# Mutating a minibinder against a Leptolyngbya boryana protein

The target is the uncharacterized 14.6 kDa protein in the sodA1 3' region of Leptolyngbya boryana.

Target sequence: MQTLAQMDILVVDDDPDTRDLLRFMLEDEGAIVTVAPNAKEALSLLERELPKLLVSDVAMPEMDGFELIGRVRELPKGETLPAIALTAYAREEDRQAALRSGFNDYLTKPVDPLELIRLVQQYCLAFPPDA

Starting binder sequence: STVRITVRFEGDDPEQLRQAVEWILRFARRLGLDVEVRVEGDTVTIEVRGLSPRQATAIAAYVRIIARELGLEVRVEVETD

Computed backbone of the complex, before any changes:
Amino acid sequence: MQTLAQMDILVVDDDPDTRDLLRFMLEDEGAIVTVAPNAKEALSLLERELPKLLVSDVAMPEMDGFELIGRVRELPKGETLPAIALTAYAREEDRQAALRSGFNDYLTKPVDPLELIRLVQQYCLAFPPDA
Amino acid sequence: STVRITVRFEGDDPEQLRQAVEWILRFARRLGLDVEVRVEGDTVTIEVRGLSPRQATAIAAYVRIIARELGLEVRVEVETD
């Protein structure tokens, strides 16, 4: 059951519980997971090497996920990096804002483990590493 | 060695309590873990046995996330078996 084997995934969330949960779920599927507690640290990592997938919280202090993804889309090869937003808001306008900001998809919190894995698989397998 | 987690949710909205239980059970079942649920008035107790330390960290994290999102009071106890 290693559906994400060798997939490098970066998870950005200021909540340590969310980082712990998402790391476990993705590593349990074989992914190589890096976590960042804020957008500035995430950008530092992204500027060095892009992962195969970015999963980022939207509501973060100082630099939020909307600003983060905007910066990412300006990086070399960052325009095509698959990115999933985590949002606490279920309203249609909040979902559309995430997509307009540059995310490819979104999940509402609290994160359903089965939906997370399904969505991550969708984007990792659709954009394979070193194709 | 394995770990046991005991989770106590309290709330006055039965639907939110049911929803929290449902999500925890789905996650625990995905992991193949033994789960026991008891309902006593406005309190629901969930006990999960046979966890690795990594699984315990993940379930405890998910439980706290659910409680915050649904506005439930929660207590989590983790014990080595």
């Amino acid at each position: 059951m290693q559906t994400l084997a060798q997939m490098d995934i970066l998870v950005v969330d200021d909540d340590p519980d969310t980082r712990d949960l998402l790391r476990f779920m993705l590593e349990d599927e074989g992914a190589i997971v890096t976590v960042a507690p804020n957008a500035k640290e995430a950008l530092s990592l992204l500027e060095r090497e892009l992962p195969k997938l970015l999963v980022s919280d939207v509501a973060m202090p100082e630099m939020d996920g909307f600003e983060l993804i905007g910066r990412v889309r300006e990086l070399p090869k960052g325009e095509t990096l698959p990115a999933i937003a985590l949002t606490a808001y279920a309203r249609e306008e909040d979902r559309q804002a995430a997509l307009r900001s540059g995310f490819n998809d979104y999940l509402t919190k609290p994160v359903d483990p089965l939906e997370l894995i399904r969505l991550v698989q969708q984007y990792c397998l659709a954009f394979p590493p070193d194709a | 060695s394995t770990v046991r987690i005991t989770v106590r949710f309290e709330g006055d909205d039965p639907e939110q309590l049911r929803q929290a239980v449902e999500w925890i059970l789905r996650f625990a079942r995905r992991l193949g873990l033994d789960v026991e649920v008891r309902v006593e008035g406005d309190t629901v107790t969930i006990e999960v046995r046979g966890l690795s330390p990594r699984q315990a960290t993940a379930i405890a994290a998910y439980v706290r996330i659910i409680a915050r999102e649904l506005g439930l009071e929660v207590r989590v106890e983790v014990e080595t078996d």

All structures and effects on binding are computed predictions, not measurements.

## Step 1: Phe27Ile/Gln55Glu/Glu69Tyr

Phe27Ile/Gln55Glu/Glu69Tyr has no appreciable effect on predicted binding. In the binder's first helix, Phe27 lies against target Leu21, Phe24, Met25 and Pro113, while the smaller isoleucine reaches only Met25 and Pro113. In its second helix, positions 55 and 69 still meet target Phe24 and Pro110, respectively. Binder Tyr62 loses its hydrogen bond to the target's Val111 backbone, and binder Ile65 leaves target Thr18 and Leu21. A ring against the proline may offset these losses. The starting sequence remains the working design.

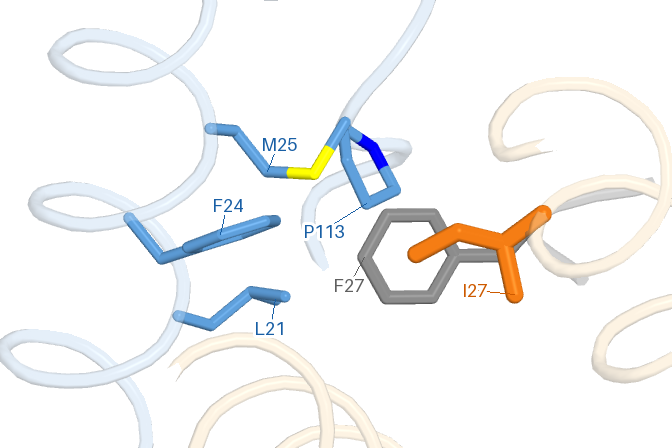
Phe27Ile near target Leu21, Phe24, Met25 and Pro113, with the old side chain gray, the new one orange and target residues blue. Each close-up shows one of several predicted models, with close polar atoms joined by dashes; the text follows the consensus of the predictions, so the two can differ.

## Step 2: Phe27Ile/Ile65Leu

Once Phe27Ile/Ile65Leu is made, the binder is expected to grip the target more loosely than the working design does. Position 27 retains only target Met25. Leucine at 65 keeps target Asp17 and Leu21 but misses Thr18, perhaps because it branches farther from the backbone than isoleucine. Thinner packing at both sites could explain the decline, and the pair is discarded.

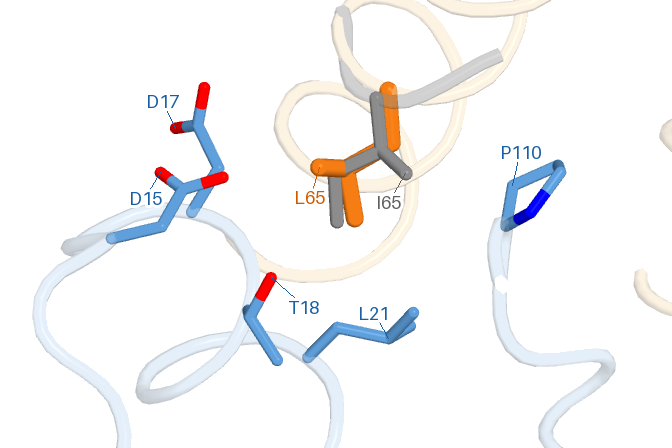
Ile65Leu with target Asp17, Thr18 and Leu21.

## Step 3: Phe27Ile/Leu31Phe

The binder bearing Phe27Ile/Leu31Phe is predicted to stick about as well as the working design. This time position 27 retains only target Pro113. Binder Leu31 touches target Phe24, and its larger replacement adds Met25, so growth at one position may compensate for shrinkage a helical turn away. Neither mutation is kept.

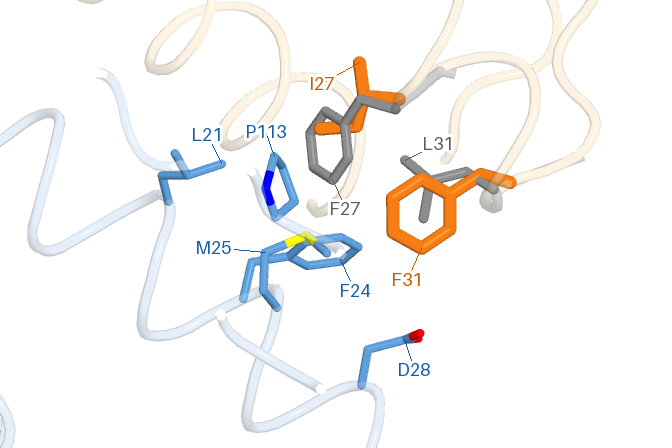
Phe27Ile/Leu31Phe with target Leu21, Phe24, Met25 and Pro113.

## Step 4: Trp23Tyr/Gln55Phe/Ala61Phe

Trp23Tyr/Gln55Phe/Ala61Phe greatly weakens predicted binding. Position 23 stays on target Pro110, but 55 moves from target Phe24 to Met25, and 61 from target Asp17 to Asp20 and Leu21. Binder Phe27 trades target Leu21 and Phe24 for Leu114, and the salt bridge to target Asp112 passes from binder Arg26 to Arg30. These shifts suggest that the added bulk pushes the helices into a poorer fit, although no single mutation can be blamed. The working design stands.

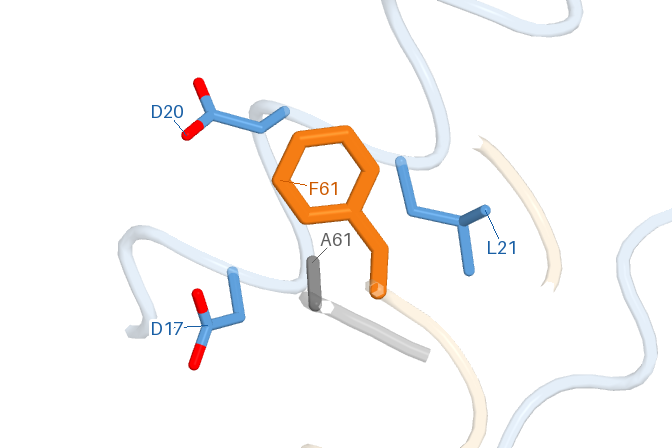
Ala61Phe with target Asp17, Asp20 and Leu21.

## Step 5: Phe27Ile/Thr57Lys/Glu69His

With Phe27Ile/Thr57Lys/Glu69His in place, the binder is expected to grip more tightly than the working design. Position 27 gives up target Leu21 and Phe24 and keeps Met25 and Pro113. Binder Thr57 rests on target Asp20, which the lysine only grazes, and histidine takes over from glutamate on target Pro110.

The contacts do not explain the gain. Charge might, since adding a lysine and removing a glutamate should suit this acidic target surface. All three mutations enter the working design.

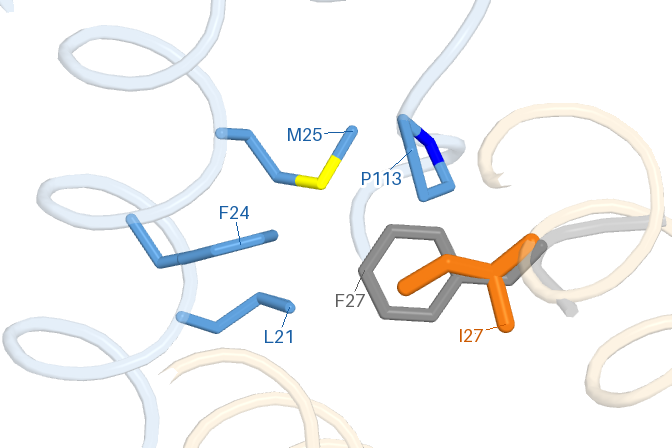
Phe27Ile with target Leu21, Phe24, Met25 and Pro113.

## Step 6: Glu22Ala/His69Tyr/Thr80Glu

The binder bearing Glu22Ala/His69Tyr/Thr80Glu is predicted to stick about as well as the working design. Positions 22 and 80 make no lasting target contact before or after, and tyrosine, like histidine, lies on target Pro110. Binder Trp23 shifts from that proline to target Asp112 as binder Ile66 moves onto it, and binder Lys57 settles on target Asp20. The rearrangement appears to be an even trade, and the mutations are dropped.

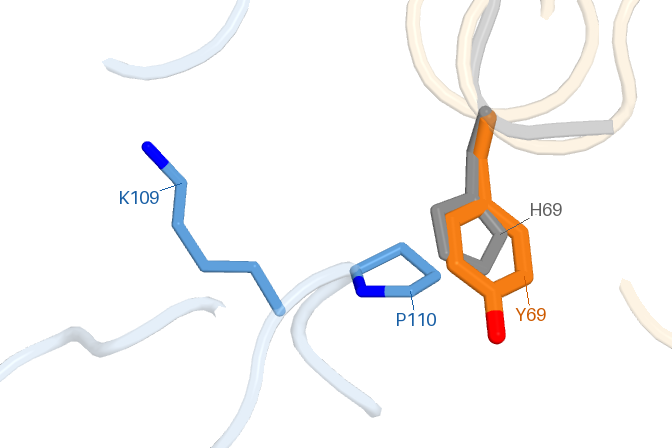
His69Tyr with target Lys109 and Pro110.

## Step 7: Gln19Tyr/His69Tyr

Gln19Tyr/His69Tyr leaves computed binding essentially unchanged. Neither residue at 19 engages the target steadily, and either ring at 69 covers target Pro110. Binder Trp23 and Arg26 gain packing against target Asp112, and binder Ile66 against Pro110, without evident benefit. The working design keeps Gln19 and His69.

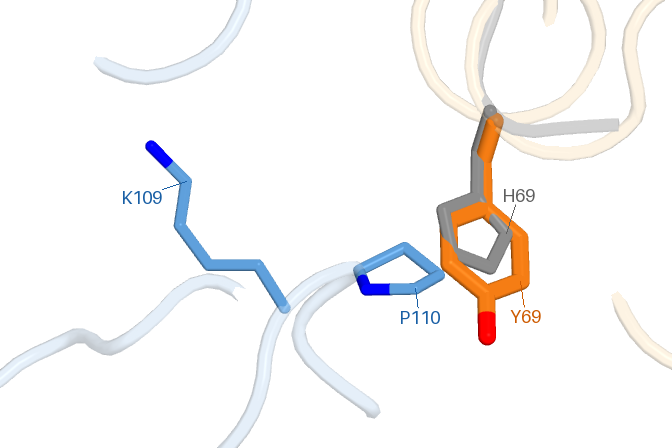
His69Tyr beside target Lys109 and Pro110.

## Step 8: Arg30Tyr/Ala60Arg/His69Phe

Once Arg30Tyr/Ala60Arg/His69Phe is made, the modelled grip is slightly tighter than the working design's. Binder Arg30 forms a salt bridge with target Glu29 and leans on Leu114. Tyrosine keeps Leu114, hydrogen-bonds to Glu29 and adds target Met25, which plausibly suits a hydrophobic patch with an acidic edge.

Binder Phe69 stays on target Pro110, joined by binder Ile66, and binder Trp23 adds target Asp112. Position 60 has no stable partner in either form. The three mutations are carried forward together, their separate contributions unresolved.

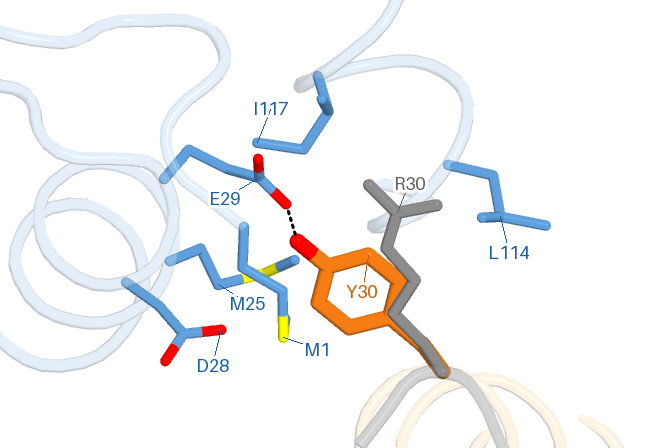
Arg30Tyr with target Met25, Glu29 and Leu114.

## Step 9: Tyr30Phe/Arg60Ala/Phe69Tyr

The binder bearing Tyr30Phe/Arg60Ala/Phe69Tyr is expected to hold on about as well as the working design. Without its hydroxyl, the ring at 30 loses the hydrogen bond to target Glu29, leaves Met25 and lies against target Pro113, Leu114 and Ile117. This hydrophobic packing may make up for the lost bond. Position 60 remains off the interface, 69 remains on target Pro110, and binder Tyr62 loses target Pro113. Nothing is adopted.

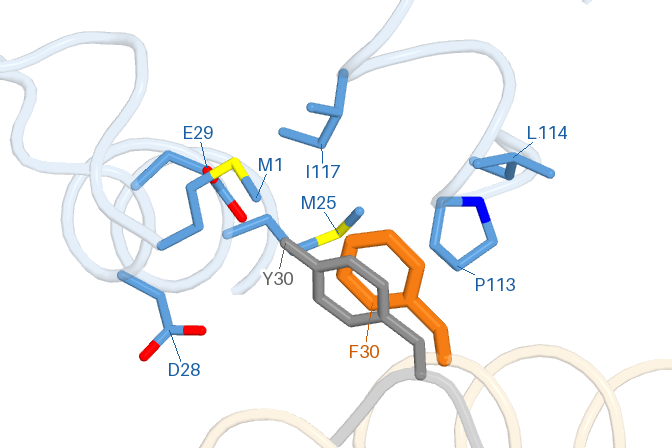
Tyr30Phe with target Met25, Glu29, Pro113, Leu114 and Ile117.

## Step 10: Arg29Glu/Tyr62Trp

Arg29Glu/Tyr62Trp has no clear effect on predicted binding. Binder position 29 stays out of steady contact. Binder Tyr62 touches target Leu21 and Pro113 and hydrogen-bonds to the Val111 backbone. Tryptophan gives up that bond but extends the packing to target Pro110 and Val111. Binder Ile27 and Ala61 gain hydrophobic contacts, while binder Trp23 loses target Asp112 and binder Ile66 loses Pro110. The changes seem to cancel, and the pair is set aside.

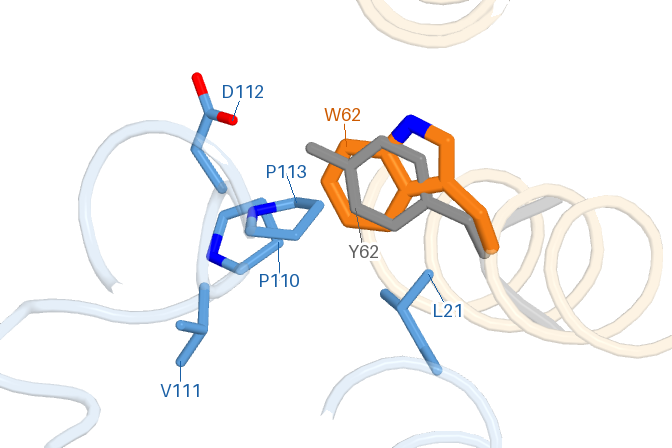
Tyr62Trp with target Leu21 and Pro110 through Pro113.

## Step 11: Arg60Ala/Phe69Tyr

After Arg60Ala/Phe69Tyr, the binder is predicted to grip about as tightly as the working design. Tyrosine at 69 adds target Lys109 to Pro110, while binder Ile66 slips off the proline. Position 60 has no regular contact to lose, and its arginine looks dispensable. This variant differs from step 9 only at position 30, suggesting that either ring serves there. The working design is unchanged.

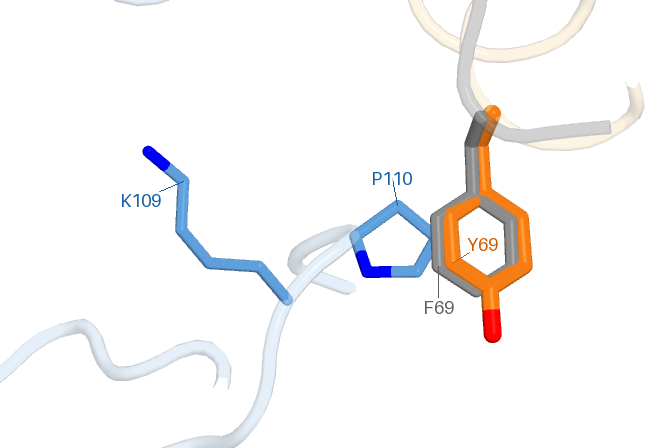
Phe69Tyr with target Lys109 and Pro110.

## Step 12: Arg54Lys

The binder bearing Arg54Lys is computed to stick about as well as the working design. Lysine preserves the packing against target Phe24 but loses the salt bridge to target Glu27, so that bridge is probably not essential. Contact with target Pro113 passes from binder Tyr62 to Tyr30. Arg54 stays.

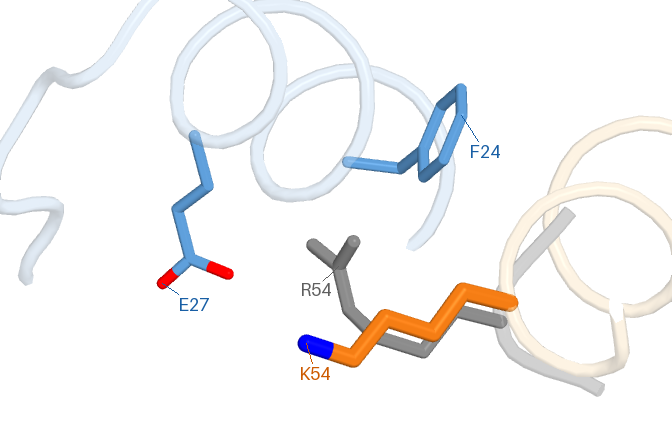
Arg54Lys with target Phe24 and Glu27.

## Step 13: Tyr62Trp/Val78Ile

Tyr62Trp/Val78Ile makes little difference to modelled binding. Tryptophan again exchanges the backbone hydrogen bond for broader packing, here over target Leu21 and Pro110 through Pro113. Binder Arg26 and Ile27 reach target Leu114, but binder Trp23 and Ile66 lose the same contacts as in step 10. Position 78, on a binder strand, has no steady target partner with either residue. Neither mutation is retained.

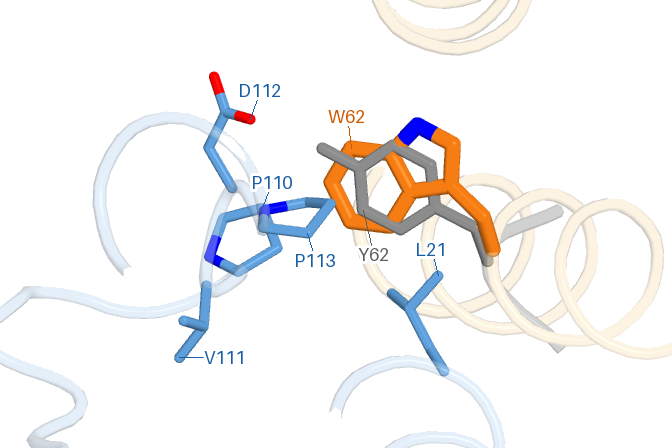
Tyr62Trp beside target Leu21, Pro110, Val111, Asp112 and Pro113.

## Step 14: Val7Ile/Arg29Glu/Tyr62Trp

Once Val7Ile/Arg29Glu/Tyr62Trp is made, the binder is expected to grip more tightly than the working design. Tryptophan replaces the tyrosine's hydrogen bond with the same broad packing as in step 13. Binder Arg26 gains target Leu114 and binder Phe69 gains target Lys109, while the losses at binder Trp23 and Ile66 recur.

Only Val7Ile separates this variant from step 10, so it appears to tip the balance in this background. Like binder position 29, however, position 7 makes no lasting target contact. Its extra methyl group may adjust how the sheet supports the helices. All three mutations join the working design.

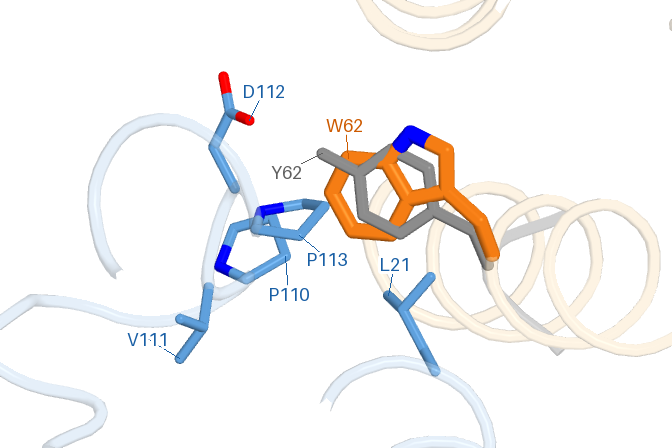
Tyr62Trp near target Leu21 and Pro110 through Pro113.

## Step 15: Val48Ile/Val78Ile/Thr80Glu

The binder bearing Val48Ile/Val78Ile/Thr80Glu is predicted to stick about as well as the working design. All three positions lie on binder strands and lack stable target contacts before and after. Binder Ile27 picks up target Leu114 and binder Ala61 picks up target Leu21, to no apparent advantage. The mutations are left out.

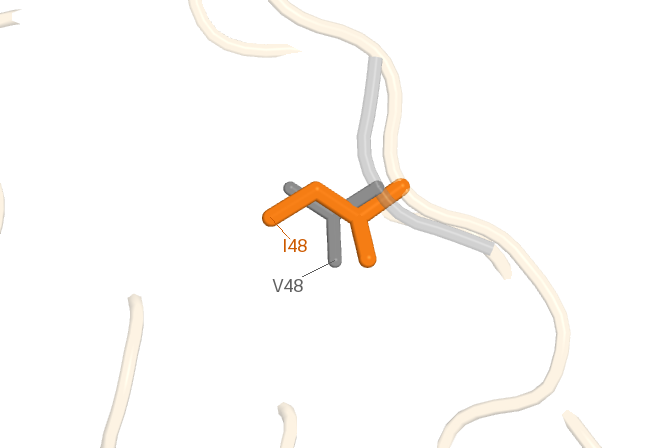
Val48Ile, with no target residue near enough to draw.

## The final design

The best design comes from step 14 and is predicted to bind far better than the start, with a confidently modelled interface. It carries Val7Ile/Phe27Ile/Arg29Glu/Arg30Tyr/Thr57Lys/Ala60Arg/Tyr62Trp/Glu69Phe.

Final binder sequence: STVRITIRFEGDDPEQLRQAVEWILRIAEYLGLDVEVRVEGDTVTIEVRGLSPRQAKAIRAWVRIIARFLGLEVRVEVETD

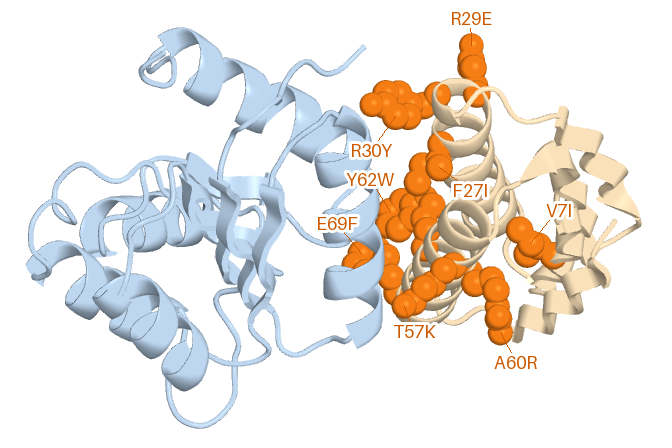
The final complex, with the target pale blue, the binder pale orange and side chains that differ from the start as orange spheres.

## What this target wants from a binder

The predictions favor aromatic side chains along the target's hydrophobic surface: tyrosine or phenylalanine at binder position 30 against target Leu114, a large ring at 62 between target Leu21 and the Pro110–Pro113 stretch, and rings at 23 and 69 on target Pro110. Tryptophan at 62 comes out ahead of tyrosine only in the variant that also introduces Ile7. Binder Leu31, Arg54, Gln55 and Ala58 surround target Phe24, with lysine tolerated at 54. Position 27 need not be aromatic, and its isoleucine ends with no steady target contact.

The favored design also meets the target's acidic residues with arginines. Binder Arg64 and Arg68 pair with target Asp17, Arg68 also with Asp15, and binder Arg26 with target Asp112 and Glu115, although no mutation tests these bridges.

The predictions disfavor bulky rings at binder positions 55 and 61 combined with Trp23Tyr, and Ile65Leu combined with Phe27Ile. The cautious choice is to keep the binder's Trp23, Gln55, small Ala61 and beta-branched Ile65.